The target is an OmpA-like domain-containing protein from Actinomycetota.

Target sequence: MVPEPEVEEDDEPEVPDLPAAQADLLLQARLSAAAAHSPIRFSSGGDRITEESVPTLDLIAGFLAMNPTVSVQIIGHTDSDGEAETNLELSTIRAEAVRTQLVARGAEPERLTTLGLGEADPISDNLTKEGKGRNRRIEFLVIPEGQTGLTRPSISLAEEIGGEPVEDDHVEADPVDDTPIPTTIPTG

Starting binder: MPSRRSRRRSRRARREFERMLENPEFLREEFRKSYSRQMRRARKMGNEELYRFLESRYRLFTER

Modelled complex:
């Protein structure tokens, strides 16, 4: 008996799947989503990853375990506050801290490389706290087996600073975070 | 130490995000947005090596 034409489900447009031979692209998509929506954060100008970021590290380690043959380059970024050279060093040690945490979660060390780009590759403005917060990020770049990741240092940093104007990063603090809280909450 | 109520809200939000990471349409959109933005920034900064790498991966994703 043919009960119902559930066969009409083909009318719904199907979301295209990533090709199976391109499993590294699926990994890249997941890493990109995690970086954008559940970013890894650091405390106080250093390389200590915040407790709120730990579940993101767990998630990423899981993705890596499902894709054991690909390598990932961990790329650190800062906003433009402070000195460019210091930011290059900060982004490098932050990428290394992320690598260390992923290795502690089972990733093979040789699959993970790091690169610090400091303030050279902003994805938002460096004028607002929100834009600076978006620029302070860790990105992940999947490197297919047998290929070398990006090893270029800060040539682009030097050209970015000298060749193309970046938004002035000396911006006065915006008025406030958001709405004033009508119910006063004392802070200790 | 965050409170137990704050930790419960954080866990629920994370589980919802993790479910989105199983959605192919969401993943394609996030990939496209991230790579388009990164390619444009890499080009603007003159980081040709990164640009070529991202472009080759983007073409694989979009051209099939």
């Amino acid at each position: 008996m043919v009960p119902e034409p559930e066969v009409e489900e083909d009318d719904e447009p199907e979301v295209p799947d990533l090709p199976a031979a391109q499993a590294d692209l699926l990994l890249q998509a997941r890493l990109s989503a995690a970086a954008a929506h559940s970013p890894i954060r650091f405390s106080s100008g250093g390389d200590r990853i915040t407790e709120e970021s730990v579940p993101t590290l767990d998630l990423i380690a899981g993705f890596l375990a499902m894709n054991p043959t690909v390598s990932v380059q961990i790329i650190g970024h800062t906003d433009s506050d402070g000195e460019a050279e210091t930011n290059l060093e900060l982004s490098t040690i932050r990428a290394e801290a992320v690598r260390t945490q992923l290795v502690a979660r089972g990733a093979e060390p040789e699959r993970l490389t790091t690169l610090g780009l400091g303030e050279a590759d902003p994805i938002s403005d460096n004028l607002t706290k929100e834009g600076k917060g978006r620029n302070r990020r860790i990105e992940f770049l999947v490197i297919p087996e047998g290929q070398t990741g990006l090893t270029r240092p800060s040539i682009s940093l030097a050209e970015e600073i000298g060749g193309e104007p970046v938004e002035d990063d000396h911006v006065e603090a915006d008025p406030v975070d958001d709405t004033p809280i009508p119910t006063t909450i004392p802070t200790g | 130490m965050p409170s137990r109520r704050s930790r419960r809200r954080s866990r629920r939000a994370r589980r919802e995000f993790e479910r989105m990471l199983e959605n192919p349409e969401f993943l394609r959109e996030e990939f496209r947005k991230s790579y388009s933005r990164q390619m444009r920034r890499a080009r603007k900064m003159g980081n040709e090596e990164l640009y070529r790498f991202l472009e080759s991966r983007y073409r694989l994703f979009t051209e099939r």

All structures here are computed, not measured, as is every judgement of whether an edit strengthens, weakens or maintains binding.

Trial 1 makes Ala13→Ile and Phe61→Val in the binder. Ala13, in a loop, has no steady contact, while Phe61, on helix 3, rests against target Leu25. The pair is expected to help and becomes the running best. Val61 still reaches Leu25, suggesting that a smaller hydrophobe suffices, and Ile13 finds no steady partner. The pose shifts, bringing binder Met45 onto target Leu150 and moving binder Gln38's hydrogen bond from target Glu139 to the Phe140 backbone.

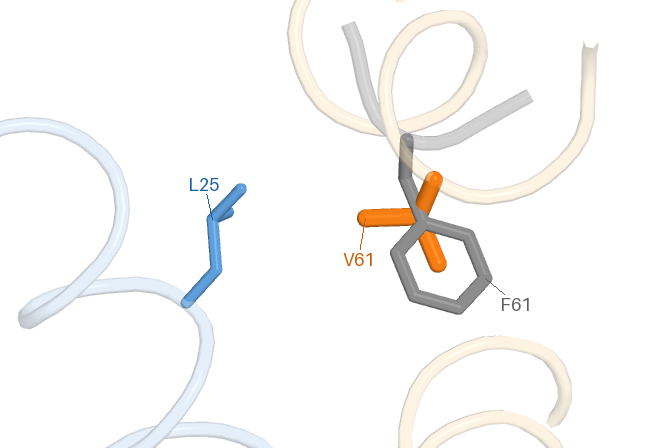
Phe61→Val beside target Leu25, with the old binder overlaid on the new pose, the old side chain gray, the new one orange and target residues blue. The close-ups each come from a single predicted structure, whose polar contacts are dashed; the text follows the consensus of the predictions, so the two can differ.

Trial 2 combines Glu22→Tyr on helix 1 with Glu30→Asp and Tyr35→Phe on helix 2. Glu22 forms a salt bridge with target Arg30, Glu30 touches target Ala33 and hydrogen-bonds to His37, and Tyr35 meets target Gln28. The variant is far inferior by the score and cannot be placed reliably. Tyrosine lacks the charge for the bridge, and aspartate may fall short of His37.

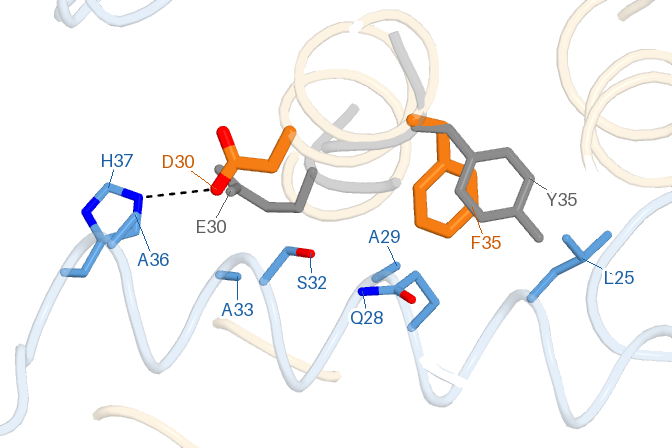
Glu30→Asp and Tyr35→Phe near target Gln28, Ala33 and His37.

Trial 3 tries Gln38→Glu and Ala42→Leu on helix 2, and Arg57→Glu on helix 3. On the target, Gln38 engages the Phe140 backbone and Leu141, Ala42 grazes Leu150, and Arg57 lies against Leu25. The set is predicted to be tolerated, without displacing the running best. In a shifted pose, Leu42 contacts Leu150 and Glu57 reaches target Pro16, Ala21, Asp24 and Pro144. Repulsion may offset this packing, since Glu38 sits near target Glu139 and Glu57 near Asp24.

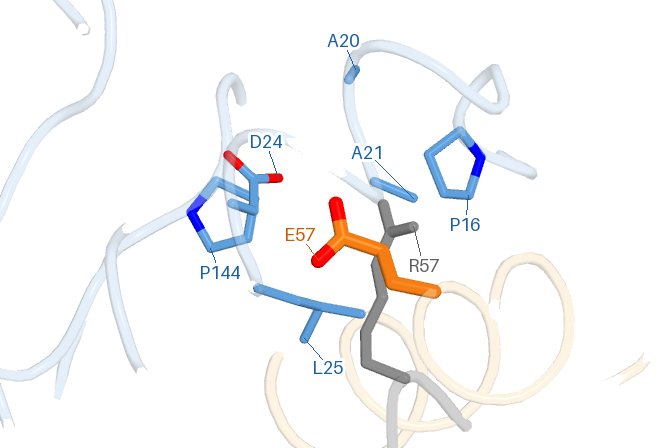
Arg57→Glu among target Pro16, Ala21, Asp24, Leu25 and Pro144.

Trial 4 pairs Gln38→Gly, at the residue facing target Phe140 and Leu141, with Arg64→Gln at the binder's free tail. This is predicted to be very damaging. Neither new residue holds a contact, and binder Phe17, Phe26 and Glu30 lose their hold on target His37 as the pose moves. Glycine offers Leu141 no side chain and may loosen helix 2.

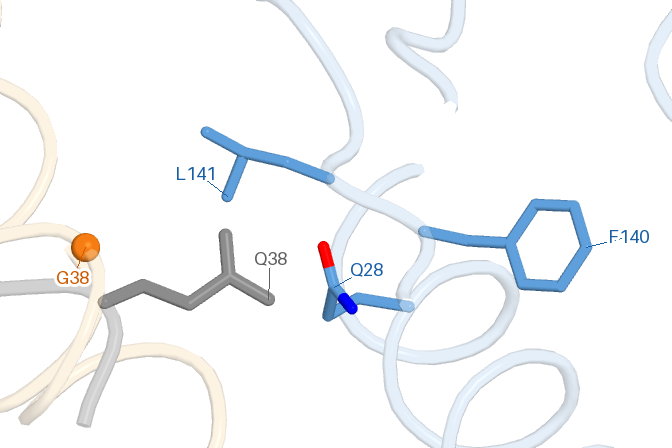
Gln38→Gly near target Gln28, Phe140 and Leu141.

Trial 5 brings Glu22→Gly, Phe26→Tyr and Glu30→Gln. Glu22 pairs with target Arg30, while Phe26 and Glu30, both on helix 2, share target Ala33 and His37. The edits are expected to hurt. The binder shifts, Gly22 touches nothing, Tyr26 keeps only Ala33, and Gln30 lies against target Ser32 and Ala33. Losing the salt bridge and these His37 contacts plausibly explains the decline.

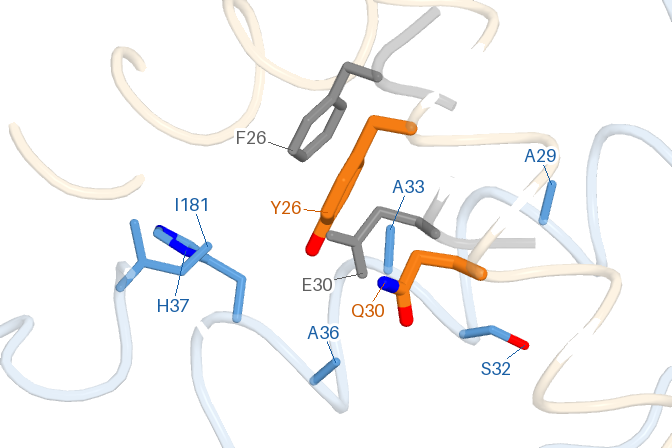
Glu30→Gln and Phe26→Tyr near target Ser32, Ala33 and His37.

In trial 6, the edits are Arg41→Ile and Ala42→Phe on helix 2, and Arg52→Lys on helix 3. Arg41 touches target Leu117 and Leu150 and forms salt bridges with Asp121 and Glu139, though close to Arg137. Ala42 skims Leu150, and Arg52 has no partner. The combination is expected to hurt badly, and no dependable binding arrangement emerges. Isoleucine cannot pair with the acids, and phenylalanine may crowd the site.

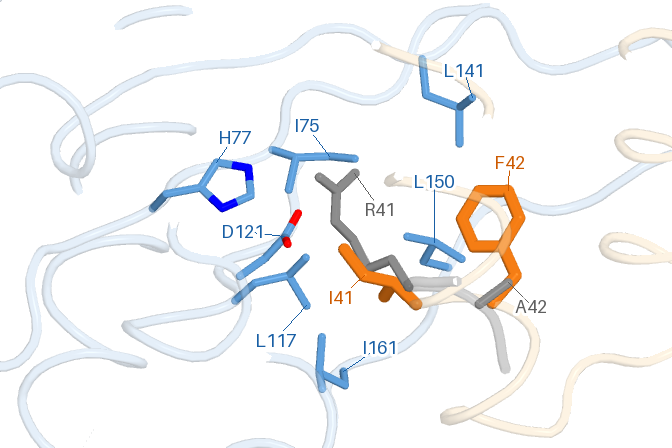
Arg41→Ile and Ala42→Phe near target Leu117, Asp121 and Leu150.

Trial 7 makes Ser34→Thr on helix 2 and Arg57→Pro. Ser34 hydrogen-bonds to target Ser32, and Arg57 touches target Leu25. By the score, the result is greatly inferior. Thr34 keeps the bond and adds contact with target Gln28, but Pro57 only brushes Leu25. Proline is the likelier cause, since it lacks the backbone NH needed within a helix.

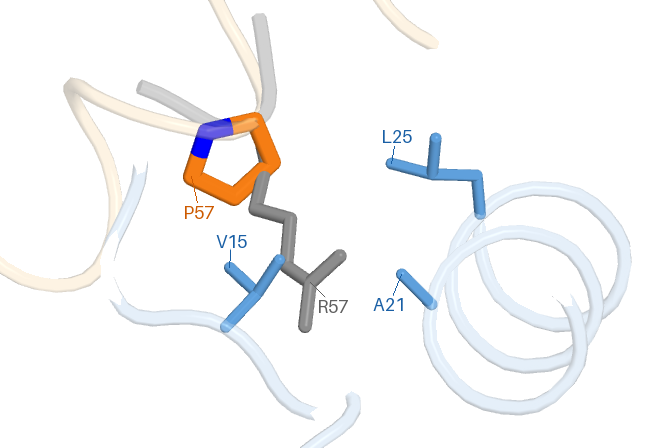
Arg57→Pro near target Val15, Ala21 and Leu25.

Trial 8 reverses charges with Glu18→Lys on helix 1 and Glu30→Arg. Glu18 grazes target Leu59, and Glu30 contacts target Ala33 and His37. The prediction is for severe damage, with no trustworthy pose. Arginine's side chain cannot accept a hydrogen bond from histidine as glutamate's can, which may contribute.

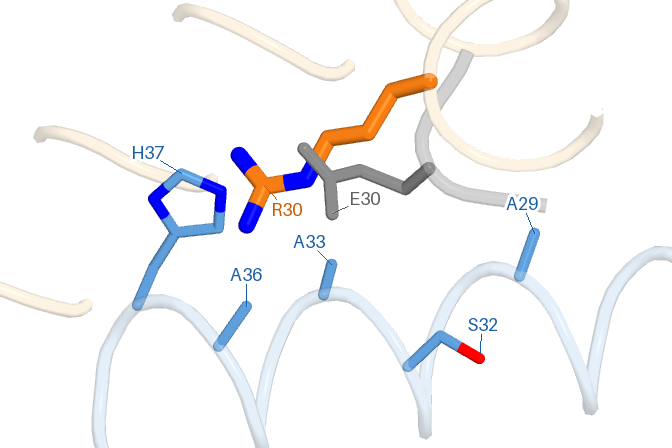
Glu30→Arg, overlaid on the earlier design's pose, near target Ser32, Ala33 and His37.

Trial 9 tests Glu22→Ser and Glu49→Val. Glu22 is paired with target Arg30, while Glu49, on helix 3, lightly touches target Gln147. The variant is inferior by the score. Neither replacement makes steady contact, and the pose shifts. As with tyrosine and glycine, the missing negative charge at position 22 is a plausible cost.

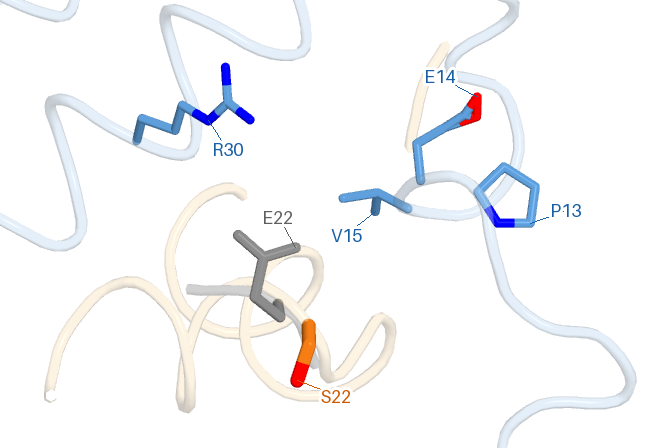
Glu22→Ser near target Pro13, Glu14, Val15 and Arg30.

Trial 10 joins Ser6→Glu, at a loop position without contacts, to Glu22→Gly and Phe26→Tyr, whose original residues meet target Arg30 and target Ala33 and His37, respectively. Together they are predicted to be damaging. Glu6 lands near target Glu51, a possible repulsion. The salt bridge disappears and Tyr26 again misses His37, as do binder Phe17 and Glu30 in the altered pose, although binder Glu16 gains a hydrogen bond to it.

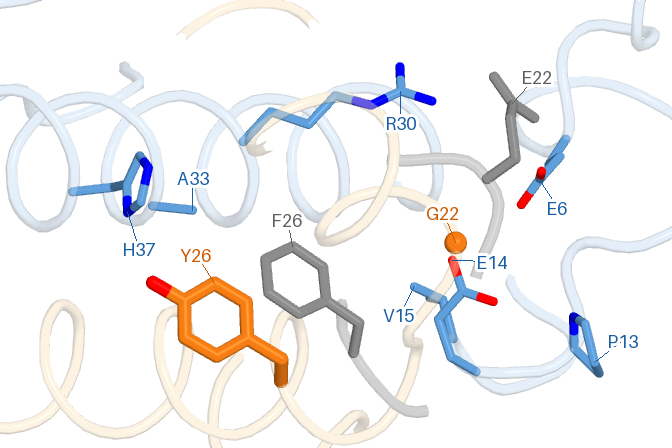
Phe26→Tyr and Glu22→Gly near target Arg30, Ala33 and His37.

Trial 11 introduces Ser10→Pro in the opening loop, Arg19→Glu on helix 1 and Ser36→Arg on helix 2. None of the old residues steadily touches the target. The set is predicted to be advantageous and is carried forward as the running best. The new residues make no steady contact either, but binder Lys44 gains a salt bridge with target Asp121. Any benefit is presumably indirect, and the contacts do not show which edit supplies it.

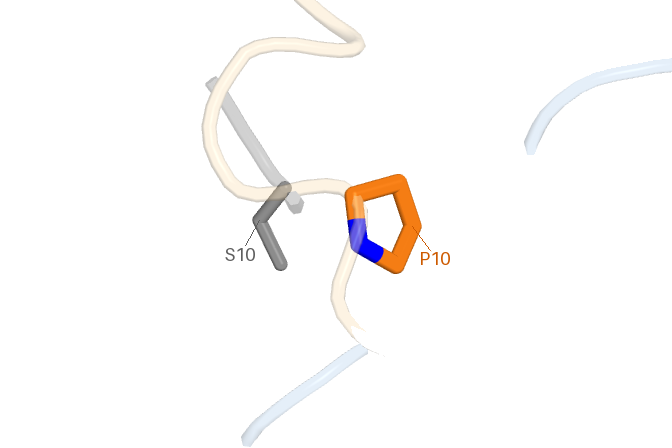
Ser10→Pro, with no target residue close enough to draw.

Trial 12 applies Ile13→Asp, Phe26→Met and Gln38→Met. On the target, Ile13 now brushes Ser38, Phe26 covers Ala33 and His37, and Gln38 meets Phe140 and Leu141. These changes are expected to hurt. Asp13 has no partner, Met26 only skims His37, Met38 keeps Leu141 without the hydrogen bond, and the Lys44 bridge is lost. A flexible methionine may replace the flat ring at position 26 poorly.

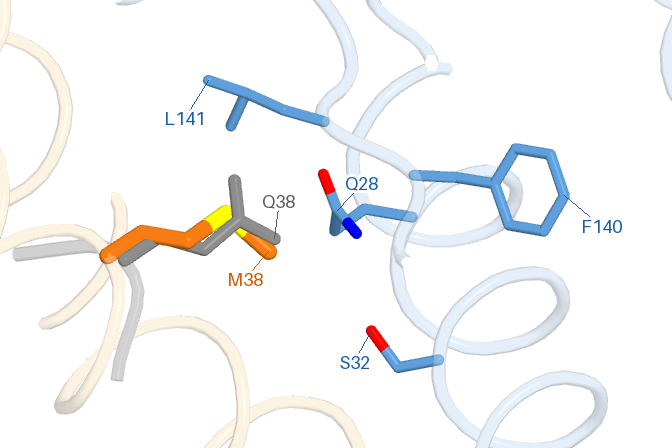
Gln38→Met near target Phe140 and Leu141, with the old binder overlaid on the new pose.

Trial 13 consists of Arg14→Lys, at a loop position currently without contacts, and Phe17→Met on helix 1. Phe17 spans target Ala33, Ala34, His37, Ser38 and Leu59. The score rates this design inferior. Lys14 stays free, while Met17 retains only Ala34 and His37, and the Lys44 bridge vanishes in the shifted pose. This largely nonpolar patch probably suits a broad aromatic ring better.

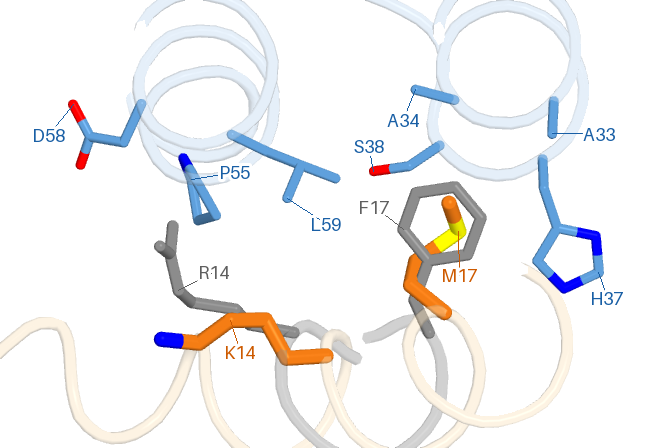
Phe17→Met and Arg14→Lys near target Ala34, His37, Ser38 and Leu59.

Trial 14 couples Phe26→Tyr with Arg57→Lys. Phe26 lies over target Ala33 and His37. Arg57 now hydrogen-bonds to target Gln22 and forms a salt bridge with Asp24, besides touching Leu25. The pair is predicted to be highly damaging. Tyr26 once more loses His37, and Lys57 keeps only Leu25. Lysine preserves the charge but perhaps lacks arginine's reach and hydrogen-bonding geometry, though the cost may be shared with Tyr26.

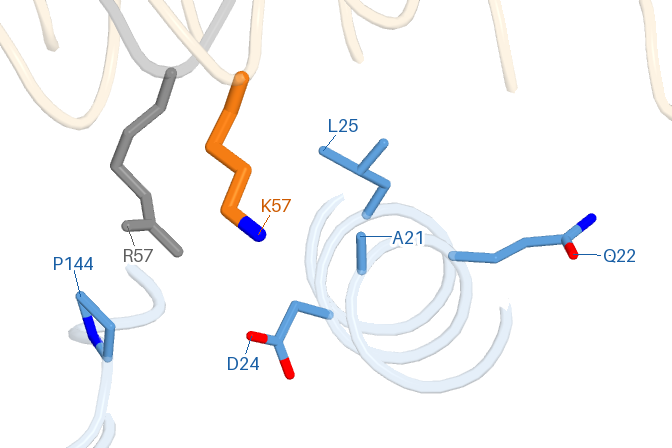
Arg57→Lys near target Gln22, Asp24 and Leu25.

Trial 15 makes Gln38→Ala and Met45→Glu, both on helix 2. Gln38 engages the target's Phe140 backbone and Leu141, while Met45 touches target Leu117, Leu150 and Pro153. The pair is superior by the score and becomes the running best. Ala38 keeps Leu141, so the hydrogen bond appears dispensable, and alanine favors a helix as glycine does not. Glu45 contacts Leu150 and target Thr151, hydrogen-bonding to the latter's backbone. This may anchor that target loop, even as binder Arg41 loses its bridge to Glu139.

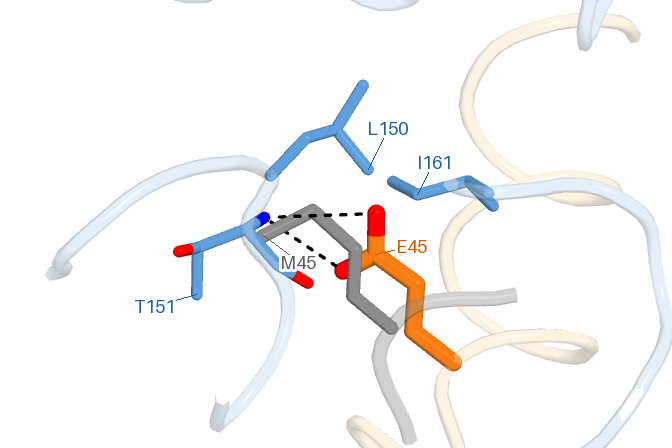
Met45→Glu near target Leu150, Thr151 and Ile161, with the old binder overlaid on the new pose.

This design is the overall best, far superior to the start by the score, with a confidently predicted interface. It carries Ser10→Pro, Ala13→Ile, Arg19→Glu, Ser36→Arg, Gln38→Ala, Met45→Glu and Phe61→Val.

Final binder: MPSRRSRRRPRRIRREFEEMLENPEFLREEFRKSYRRAMRRARKEGNEELYRFLESRYRLVTER

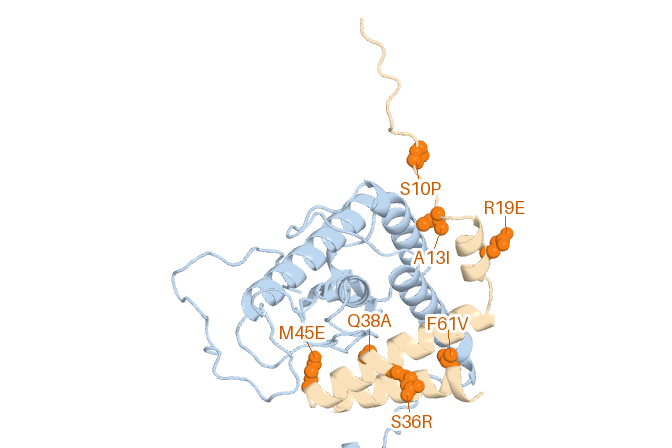
The whole final complex, with the target pale blue, the binder pale orange and side chains that differ from the start as orange spheres.

Since edits always came in groups, individual preferences remain inferences. The predictions favor nonpolar cover for the target's helices: binder Phe17 and Phe26 around Ala33 and His37, Ile13 and Leu21 at Leu59, Leu27 at Ala29, and Phe31 and Val61 at Leu25. Binder Ala38, Leu50 and Phe53 extend this cover to target Leu141, Leu150 and Pro144, respectively.

The favored polar contacts, binder to target, are Glu30 with His37, Ser34 with Ser32, Arg37 with Glu139, Arg41 with Asp121, and Glu45 with the Thr151 backbone. Glu22 and Arg57 also seem worth keeping, although their salt bridges are absent from the final model and Glu57 is tolerated in one combination.

The predictions discourage methionine at binder positions 17 or 26, tyrosine at 26, replacing Glu22, Glu30 or Arg41, glycine at 38, and proline or lysine at 57.